Q: What is the target?

A: A DOMON-like domain-containing protein from Sphingomonadales.

Q: Where is the site for this pair?

Target: MSRVLAKRALISHPGSHCDAISGCGTKVELSEEGLLKIEYVVTGDIRQVALPVRVAAERADNLWTTTCFEAFFMSDDGQYCEFNFSPSTCWAAYRFSSYREGMETAHGGVSVIEIEEMTDRFSLTANLPINSYLPRWWQRIGLSAVFECRDGSKTFWALAHPPGGPDFHHKDCFALTLPAPEGS

Starting minibinder: MYTDEEQAERVARFLAEELRARGHGPEDFRAMAEENLEVLERLNPRVGAALRRRMSPEEVEALFRALGRRR

This is the structural model for those sequences.
Amino acid sequence: MSRVLAKRALISHPGSHCDAISGCGTKVELSEEGLLKIEYVVTGDIRQVALPVRVAAERADNLWTTTCFEAFFMSDDGQYCEFNFSPSTCWAAYRFSSYREGMETAHGGVSVIEIEEMTDRFSLTANLPINSYLPRWWQRIGLSAVFECRDGSKTFWALAHPPGGPDFHHKDCFALTLPAPEGS
Amino acid sequence: MYTDEEQAERVARFLAEELRARGHGPEDFRAMAEENLEVLERLNPRVGAALRRRMSPEEVEALFRALGRRR
């Protein structure tokens, strides 16, 4: 069975807004199979949120140009991975050697995405085979989301926001520390 | 643009709504809110302070009561 590791609400960046979105939050669970389940929940008038149309699940780049959910995992030496999860069920994974430097495709297993959509609530659960990307458990995690709304506006949600514009790669955004799995 | 108070109110409402949806009540709110405060007080302290001001038992009970009326 799975074990809940964290539940956190996200906050929107103060310089951006979409009145249609009333809240956003996350839940992180670890399954027996070593999959990291990351659930994102969005509440509000979902009809006003641009949700990419579901397609055959595959890896794709540039998912963040519209509504997209993201998870970042940082090591103590400042290297990190970025995972993108789209409402289309496409996903991406990248590796960085340092802050926005050395970007390359991260290779590993498929992130299976499950979606539940209602008029006032949208949820996306990414089943991330984290061990196929990071053989050691990386405990500093950033969780965020980009929303595009029907009026073309974008809003940026994260655990916390550093000063200035939205910047999910900023080390302060890696604000969640998960307990290490027993026996690691 | 949202003020710090508006951000805190939205966080509190979201947490309470999700707790109610799972059958939980005001007694579970403080623990869940404290997890968010651990980050916010460190990294977005004005929002964190605003959220902490909304966590008195009286404020939390009022919030859950208000959400119960919206069913």

A: It covers strands and adjoining loops, faced by the binder's first two helices. Every structure and outcome here is computed, not measured.

Q: The first step is p.Glu18Asp + p.Arg22Tyr + p.Arg42Asn. In helix 1, Glu18 pairs with target Arg121 and Arg22 lies near target Lys7; in helix 2, Arg42 grazes target Ala175. What happens?

A: Computed binding goes down sharply. Asp18 switches to target Lys7, Tyr22 hydrogen-bonds to target Lys27, and Asn42 makes no lasting contact. Losing the Arg121 salt bridge may contribute.

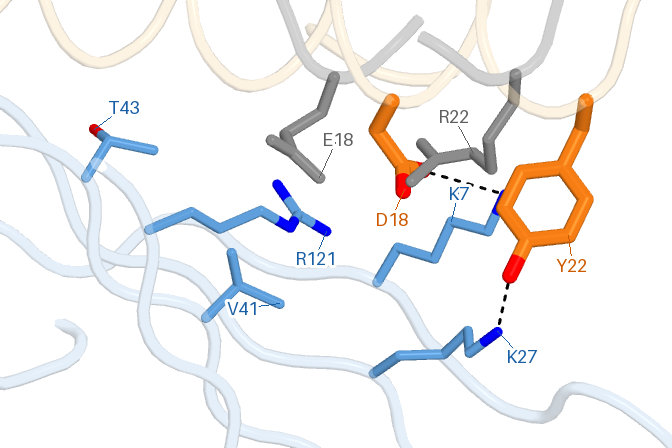
Edits p.Glu18Asp + p.Arg22Tyr near target Lys7, Lys27 and Arg121, with old side chains gray, new ones orange and target residues blue. Throughout, dashed lines are the polar contacts of just the one model drawn; the text counts only contacts that most of the models share.

Q: Back on the start, what of p.Glu35Met + p.Leu40Ile + p.Leu43Ala in helix 2? The originals touch target Arg8, Ile11, and Ala160 with Asp172, respectively.

A: The set is predicted to destabilize the complex. Ile40 keeps target Ile11 and Ala43 keeps Ala160, but uncharged Met35 rests on target Lys7 and forfeits the Arg8 salt bridge, a plausible cost.

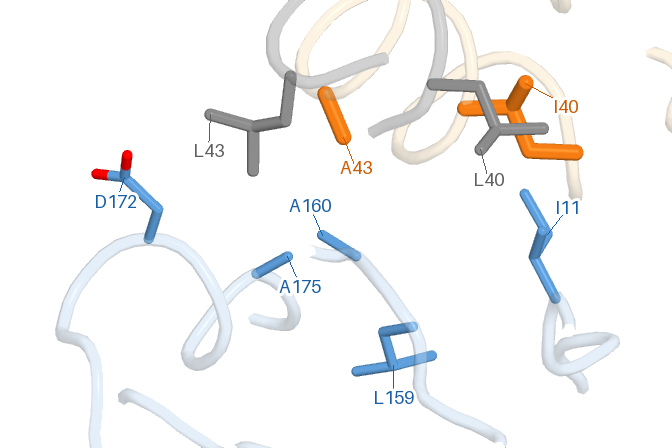
Edits p.Leu40Ile + p.Leu43Ala beside target Ile11, Ala160 and Asp172.

Q: And p.Asn44Gln? This loop residue contacts target Ile11 and Ala160 and hydrogen-bonds to the His161 backbone.

A: It is predicted to be very damaging, leaving no reliable placement. Glutamine keeps the amide but reaches farther, which may not suit these surroundings.

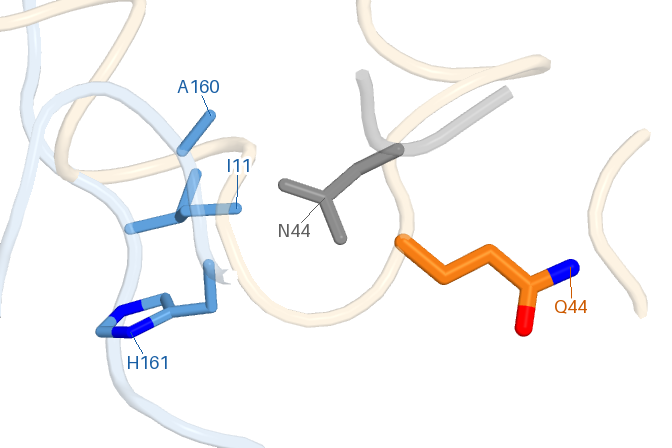
Edit p.Asn44Gln overlaid on the earlier pose, with target Ile11, Ala160 and His161.

Q: What about p.Glu18Leu + p.Asn36Lys + p.Glu38Ala? Glu18 pairs with target Arg121; in helix 2, Asn36 bonds to the target's Ala9 backbone and Glu38 skims Ala175.

A: This is expected to be a much weaker binder. It docks differently, with Leu18 on target Phe156 and Lys36 on Trp64, perhaps because polar anchors are gone.

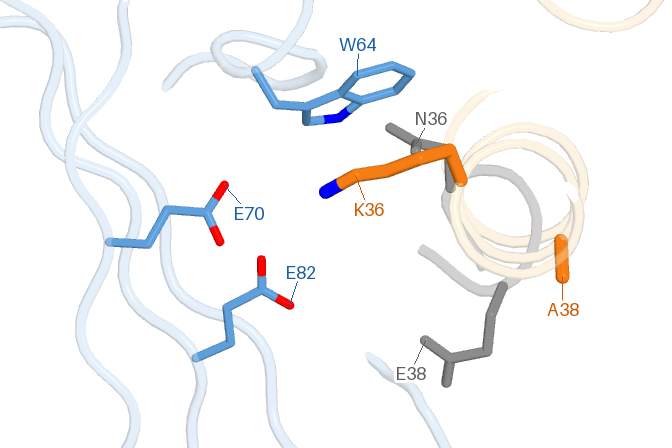
Edits p.Asn36Lys + p.Glu38Ala near target Trp64, Glu70 and Glu82, with the old binder overlaid on the new pose.

Q: Next is p.Gln7Ala + p.Glu35Arg + p.Val47Phe. Gln7 in helix 1 hydrogen-bonds to target Ser12, Glu35 pairs with target Arg8, and Val47 in helix 3 has no regular partner.

A: These are expected to reduce affinity greatly, and the docking becomes uncertain. Alanine lacks the bonding amide, and Arg35 might repel target Arg8.

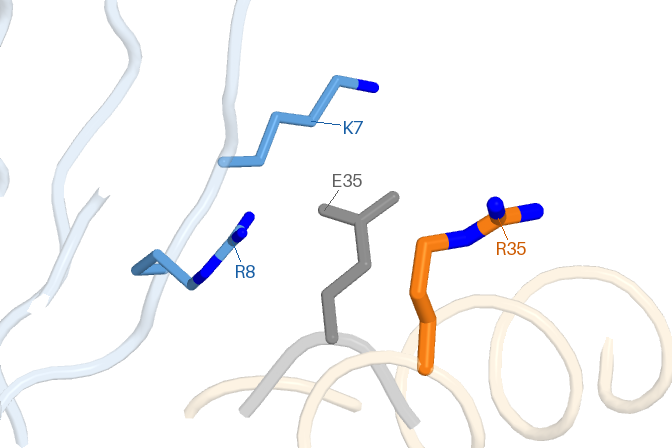
Edit p.Glu35Arg overlaid on the earlier pose, with target Lys7 and Arg8.

Q: How does p.Val39Thr + p.Asn44Gln + p.Ser56Gly fare? Val39 in helix 2 touches target Leu159 and Ala175, Asn44 bonds to target His161, and loop residue Ser56 has no steady partner.

A: The trio is predicted to stabilize the complex and becomes the running best. Thr39 retains target Ala175, Gln44 keeps the His161 bond, and binder Glu35 gains a bond to the target's Lys7 backbone. Glutamine alone fared badly, so its fit apparently depends on a companion edit.

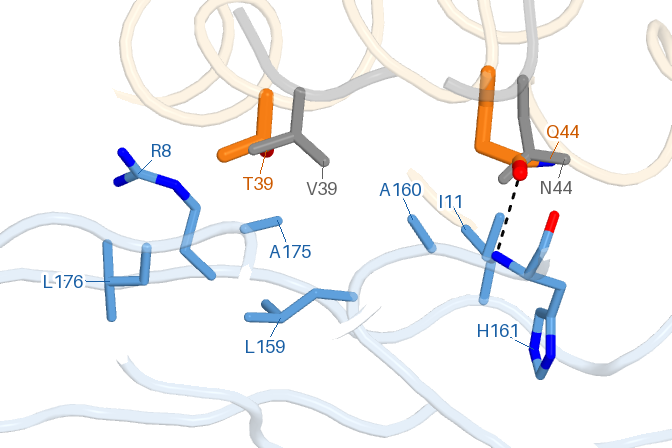
Edits p.Val39Thr + p.Asn44Gln near target Ile11, His161 and Ala175.

Q: On that design, what does p.Leu43Ala do? Leu43 lies against target Ala160, Asp172 and Ala175.

A: Computed binding goes up, making this the running best. Ala43 only brushes those residues, while binder Thr39 gains target Arg8 and Leu176. Less bulk may let helix 2 settle differently. The earlier setback involving Ala43 probably reflects its companions or background.

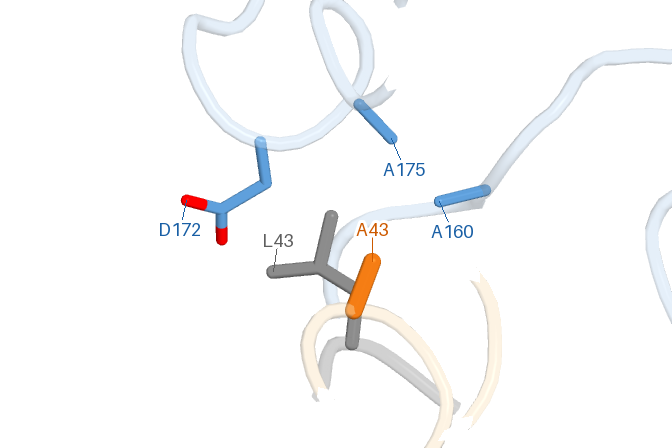
Edit p.Leu43Ala beside target Ala160, Asp172 and Ala175.

Q: Then p.Gln44His, where glutamine touches target Ile11 and Ala160 and bonds to His161?

A: It is predicted to be tolerated, with little change, so Gln44 stays. Histidine preserves these contacts, plausibly because its ring also offers hydrogen bonding.

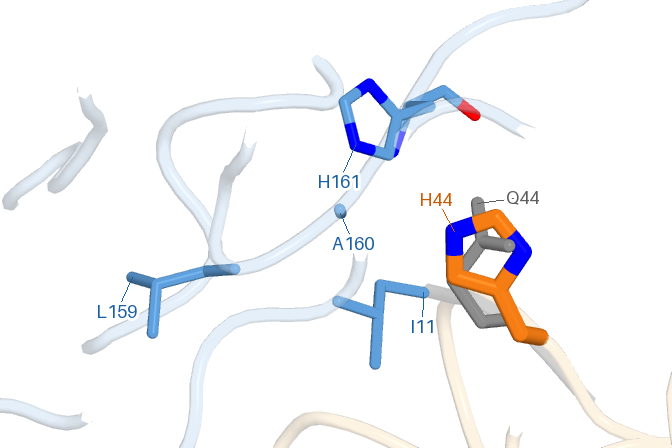
Edit p.Gln44His with target Ile11, Ala160 and His161.

Q: What about p.Leu40Val? Leu40 now just grazes target Ile11 and Leu159.

A: It is predicted to destabilize the complex severely. Val40 rests on target Ile11, but binder Glu35 loses target Lys7 and binder Val11 loses target Ala9. The contacts don't readily explain so large a drop.

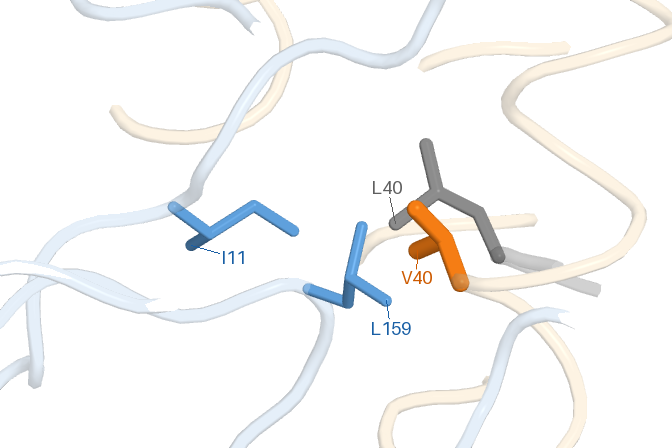
Edit p.Leu40Val beside target Ile11 and Leu159.

Q: And p.Glu35Asp + p.Arg42Glu + p.Ala43Leu? Glu35 holds target Lys7 and Arg8, Arg42 bonds to the target's Ala175 backbone, and Ala43 brushes target Ala160.

A: A far weaker binder is expected, with no dependable pose. Shortening the acid, reversing a charge and restoring bulk could each contribute.

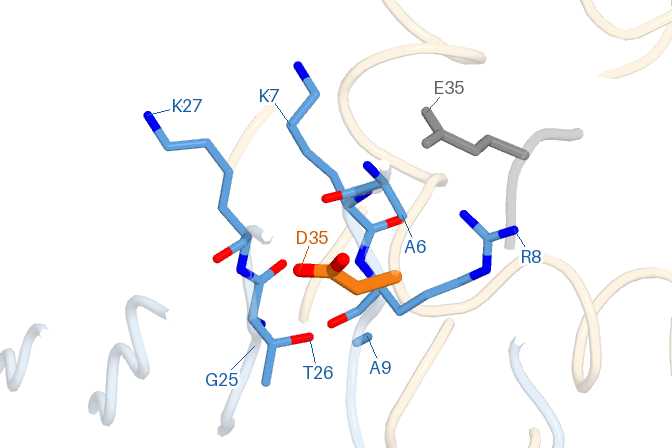
Edit p.Glu35Asp overlaid on the earlier pose, with target Lys7 and Arg8.

Q: In helix 1, what of p.Gln7Leu + p.Phe14Trp + p.Leu15Trp? Gln7 bonds to target Ser12, Phe14 covers target Gly23, Cys24, Gly25, Val41 and Thr43, and Leu15 skims target Ala9.

A: Computed binding goes down steeply. The binder relocates, putting Leu7 by target Pro135 and both tryptophans by target Ser132. The larger rings may not fit the original surface.

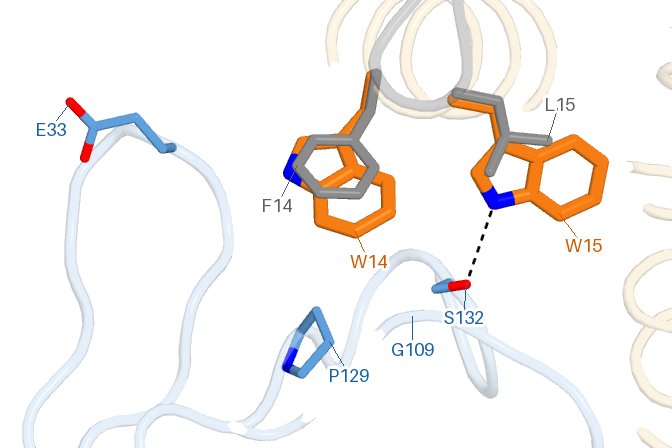
Edits p.Phe14Trp + p.Leu15Trp near target Gly109, Pro129 and Ser132, with the old binder overlaid on the new pose.

Q: What does p.Glu17Gly do? Glu17, in helix 1, lightly touches target Thr43.

A: Predicted affinity is about the same, and Glu17 stays. Glycine loses that touch, suggesting it matters little.

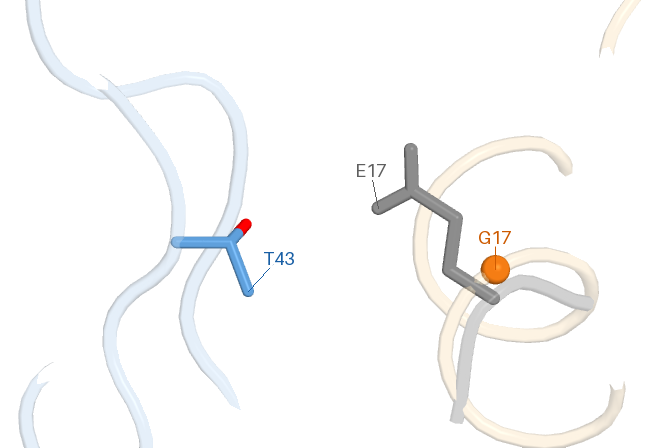
Edit p.Glu17Gly near target Thr43.

Q: And p.Met1Val, at the tip that rests on target Pro14 and Gly15?

A: It is predicted to be neutral, so Met1 remains. Valine only grazes target Pro14, so this packing seems dispensable.

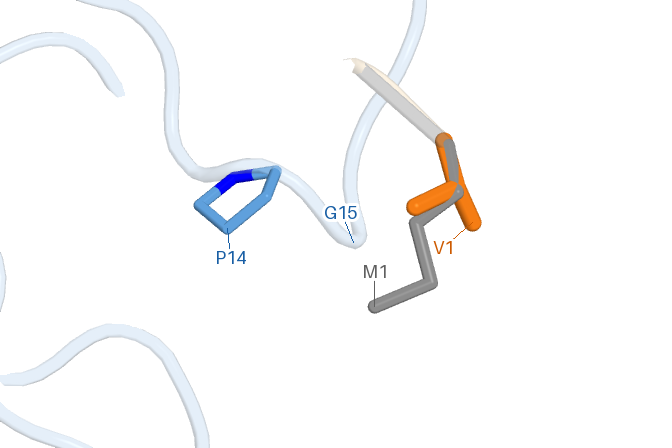
Edit p.Met1Val beside target Pro14 and Gly15.

Q: Next comes p.Val11Leu + p.Phe14Gly + p.Glu35Trp. Val11 in helix 1 touches target Ala9, Phe14 covers target Gly23 to Gly25, and Glu35 pairs with target Arg8.

A: The combination is predicted to be highly damaging, and no clear pose emerges. Removing both the ring and the salt bridge is a likely cause.

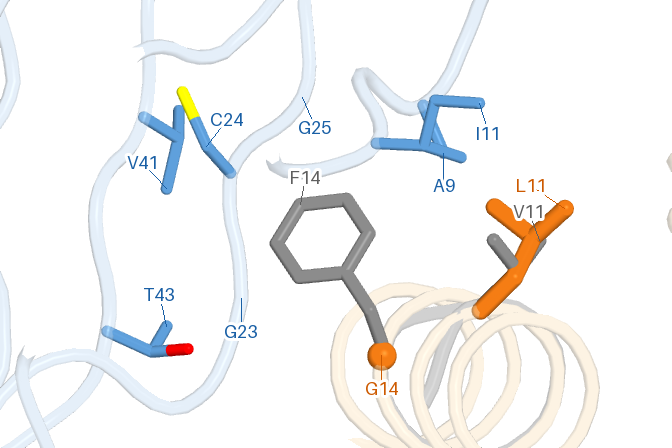
Edits p.Val11Leu + p.Phe14Gly overlaid on the earlier pose, with target Ala9, Gly23 and Val41.

Q: What about p.Gln7Ser + p.Phe14Met + p.Asn36Arg? The originals meet target Ser12, the patch around Cys24, and Arg8 with Ala9, respectively.

A: They are expected to reduce affinity sharply, with placement unresolved. Serine may fall short, methionine lacks a flat face, and arginine brings positive charge toward target Arg8.

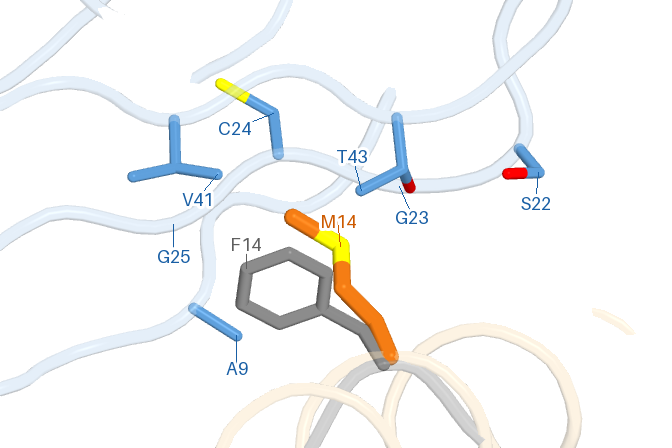
Edit p.Phe14Met overlaid on the earlier pose, with target Gly23, Cys24 and Gly25.

Q: And p.Tyr2Arg + p.Phe14Asn + p.Thr39Ile? Loop residue Tyr2 bonds to target Pro14 and His17, Phe14 covers the patch around target Cys24, and Thr39 touches target Arg8, Ala175 and Leu176.

A: Computed binding goes down heavily, without a trustworthy pose. Losing two aromatic rings may be responsible, though no edit is isolated.

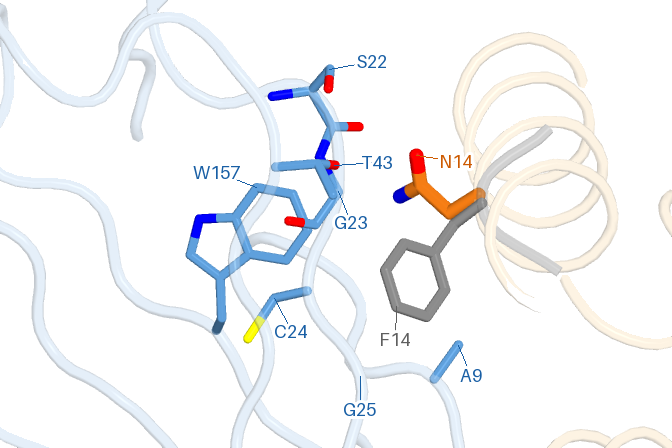
Edit p.Phe14Asn overlaid on the earlier pose, with target Gly23, Cys24 and Thr43.

Q: What does p.Asn36Asp do? Asn36 lies on target Arg8 and hydrogen-bonds to the Ala9 backbone.

A: It is predicted to destabilize the complex greatly, and the binder finds no convincing position. Aspartate matches asparagine's size but cannot donate a side-chain hydrogen bond, which the target backbone probably needs.

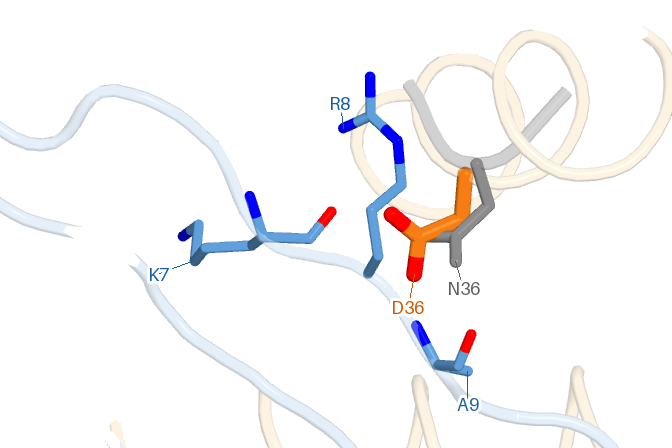
Edit p.Asn36Asp overlaid on the earlier pose, with target Lys7, Arg8 and Ala9.

Q: Which design is best overall?

A: The one carrying p.Val39Thr + p.Leu43Ala + p.Asn44Gln + p.Ser56Gly. It has a confidently modelled interface and is expected to be a much stronger binder than the start.

Its sequence: MYTDEEQAERVARFLAEELRARGHGPEDFRAMAEENLETLERAQPRVGAALRRRMGPEEVEALFRALGRRR

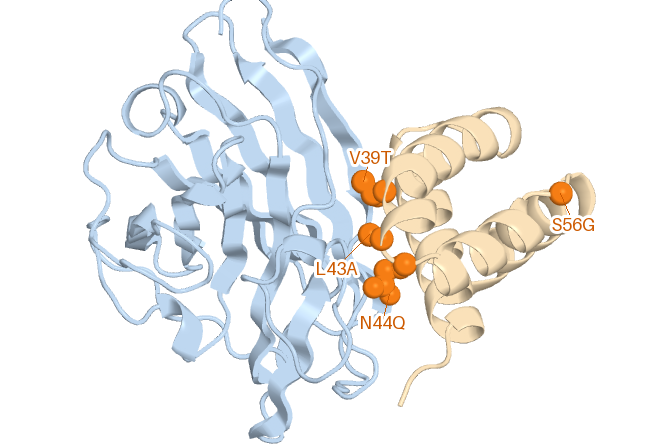
The final complex, target pale blue and binder pale orange, with side chains that differ from the start as orange spheres.

Q: What does this target want from a binder?

A: Single edits show the predictions favoring a neutral amide at binder position 36, facing the target's Ala9 backbone, leucine over valine at 40, and small alanine at 43. Position 44 accepts glutamine or histidine against the target's His161 backbone, but only in designs that also carry Thr39 and Gly56 has either done well.

Less certainly, since they changed only in groups, the predictions favor Phe14's flat ring over target Gly23 to Gly25, hydrogen-bonding Tyr2 and Gln7 for target His17 and Ser12, and acidic Glu18 and Glu35 for target Arg121 and Arg8. Binder positions 1 and 17 look permissive. The predictions argue against charge at 36, bulk at 43, and giving up the ring at 14 or the glutamate at 35.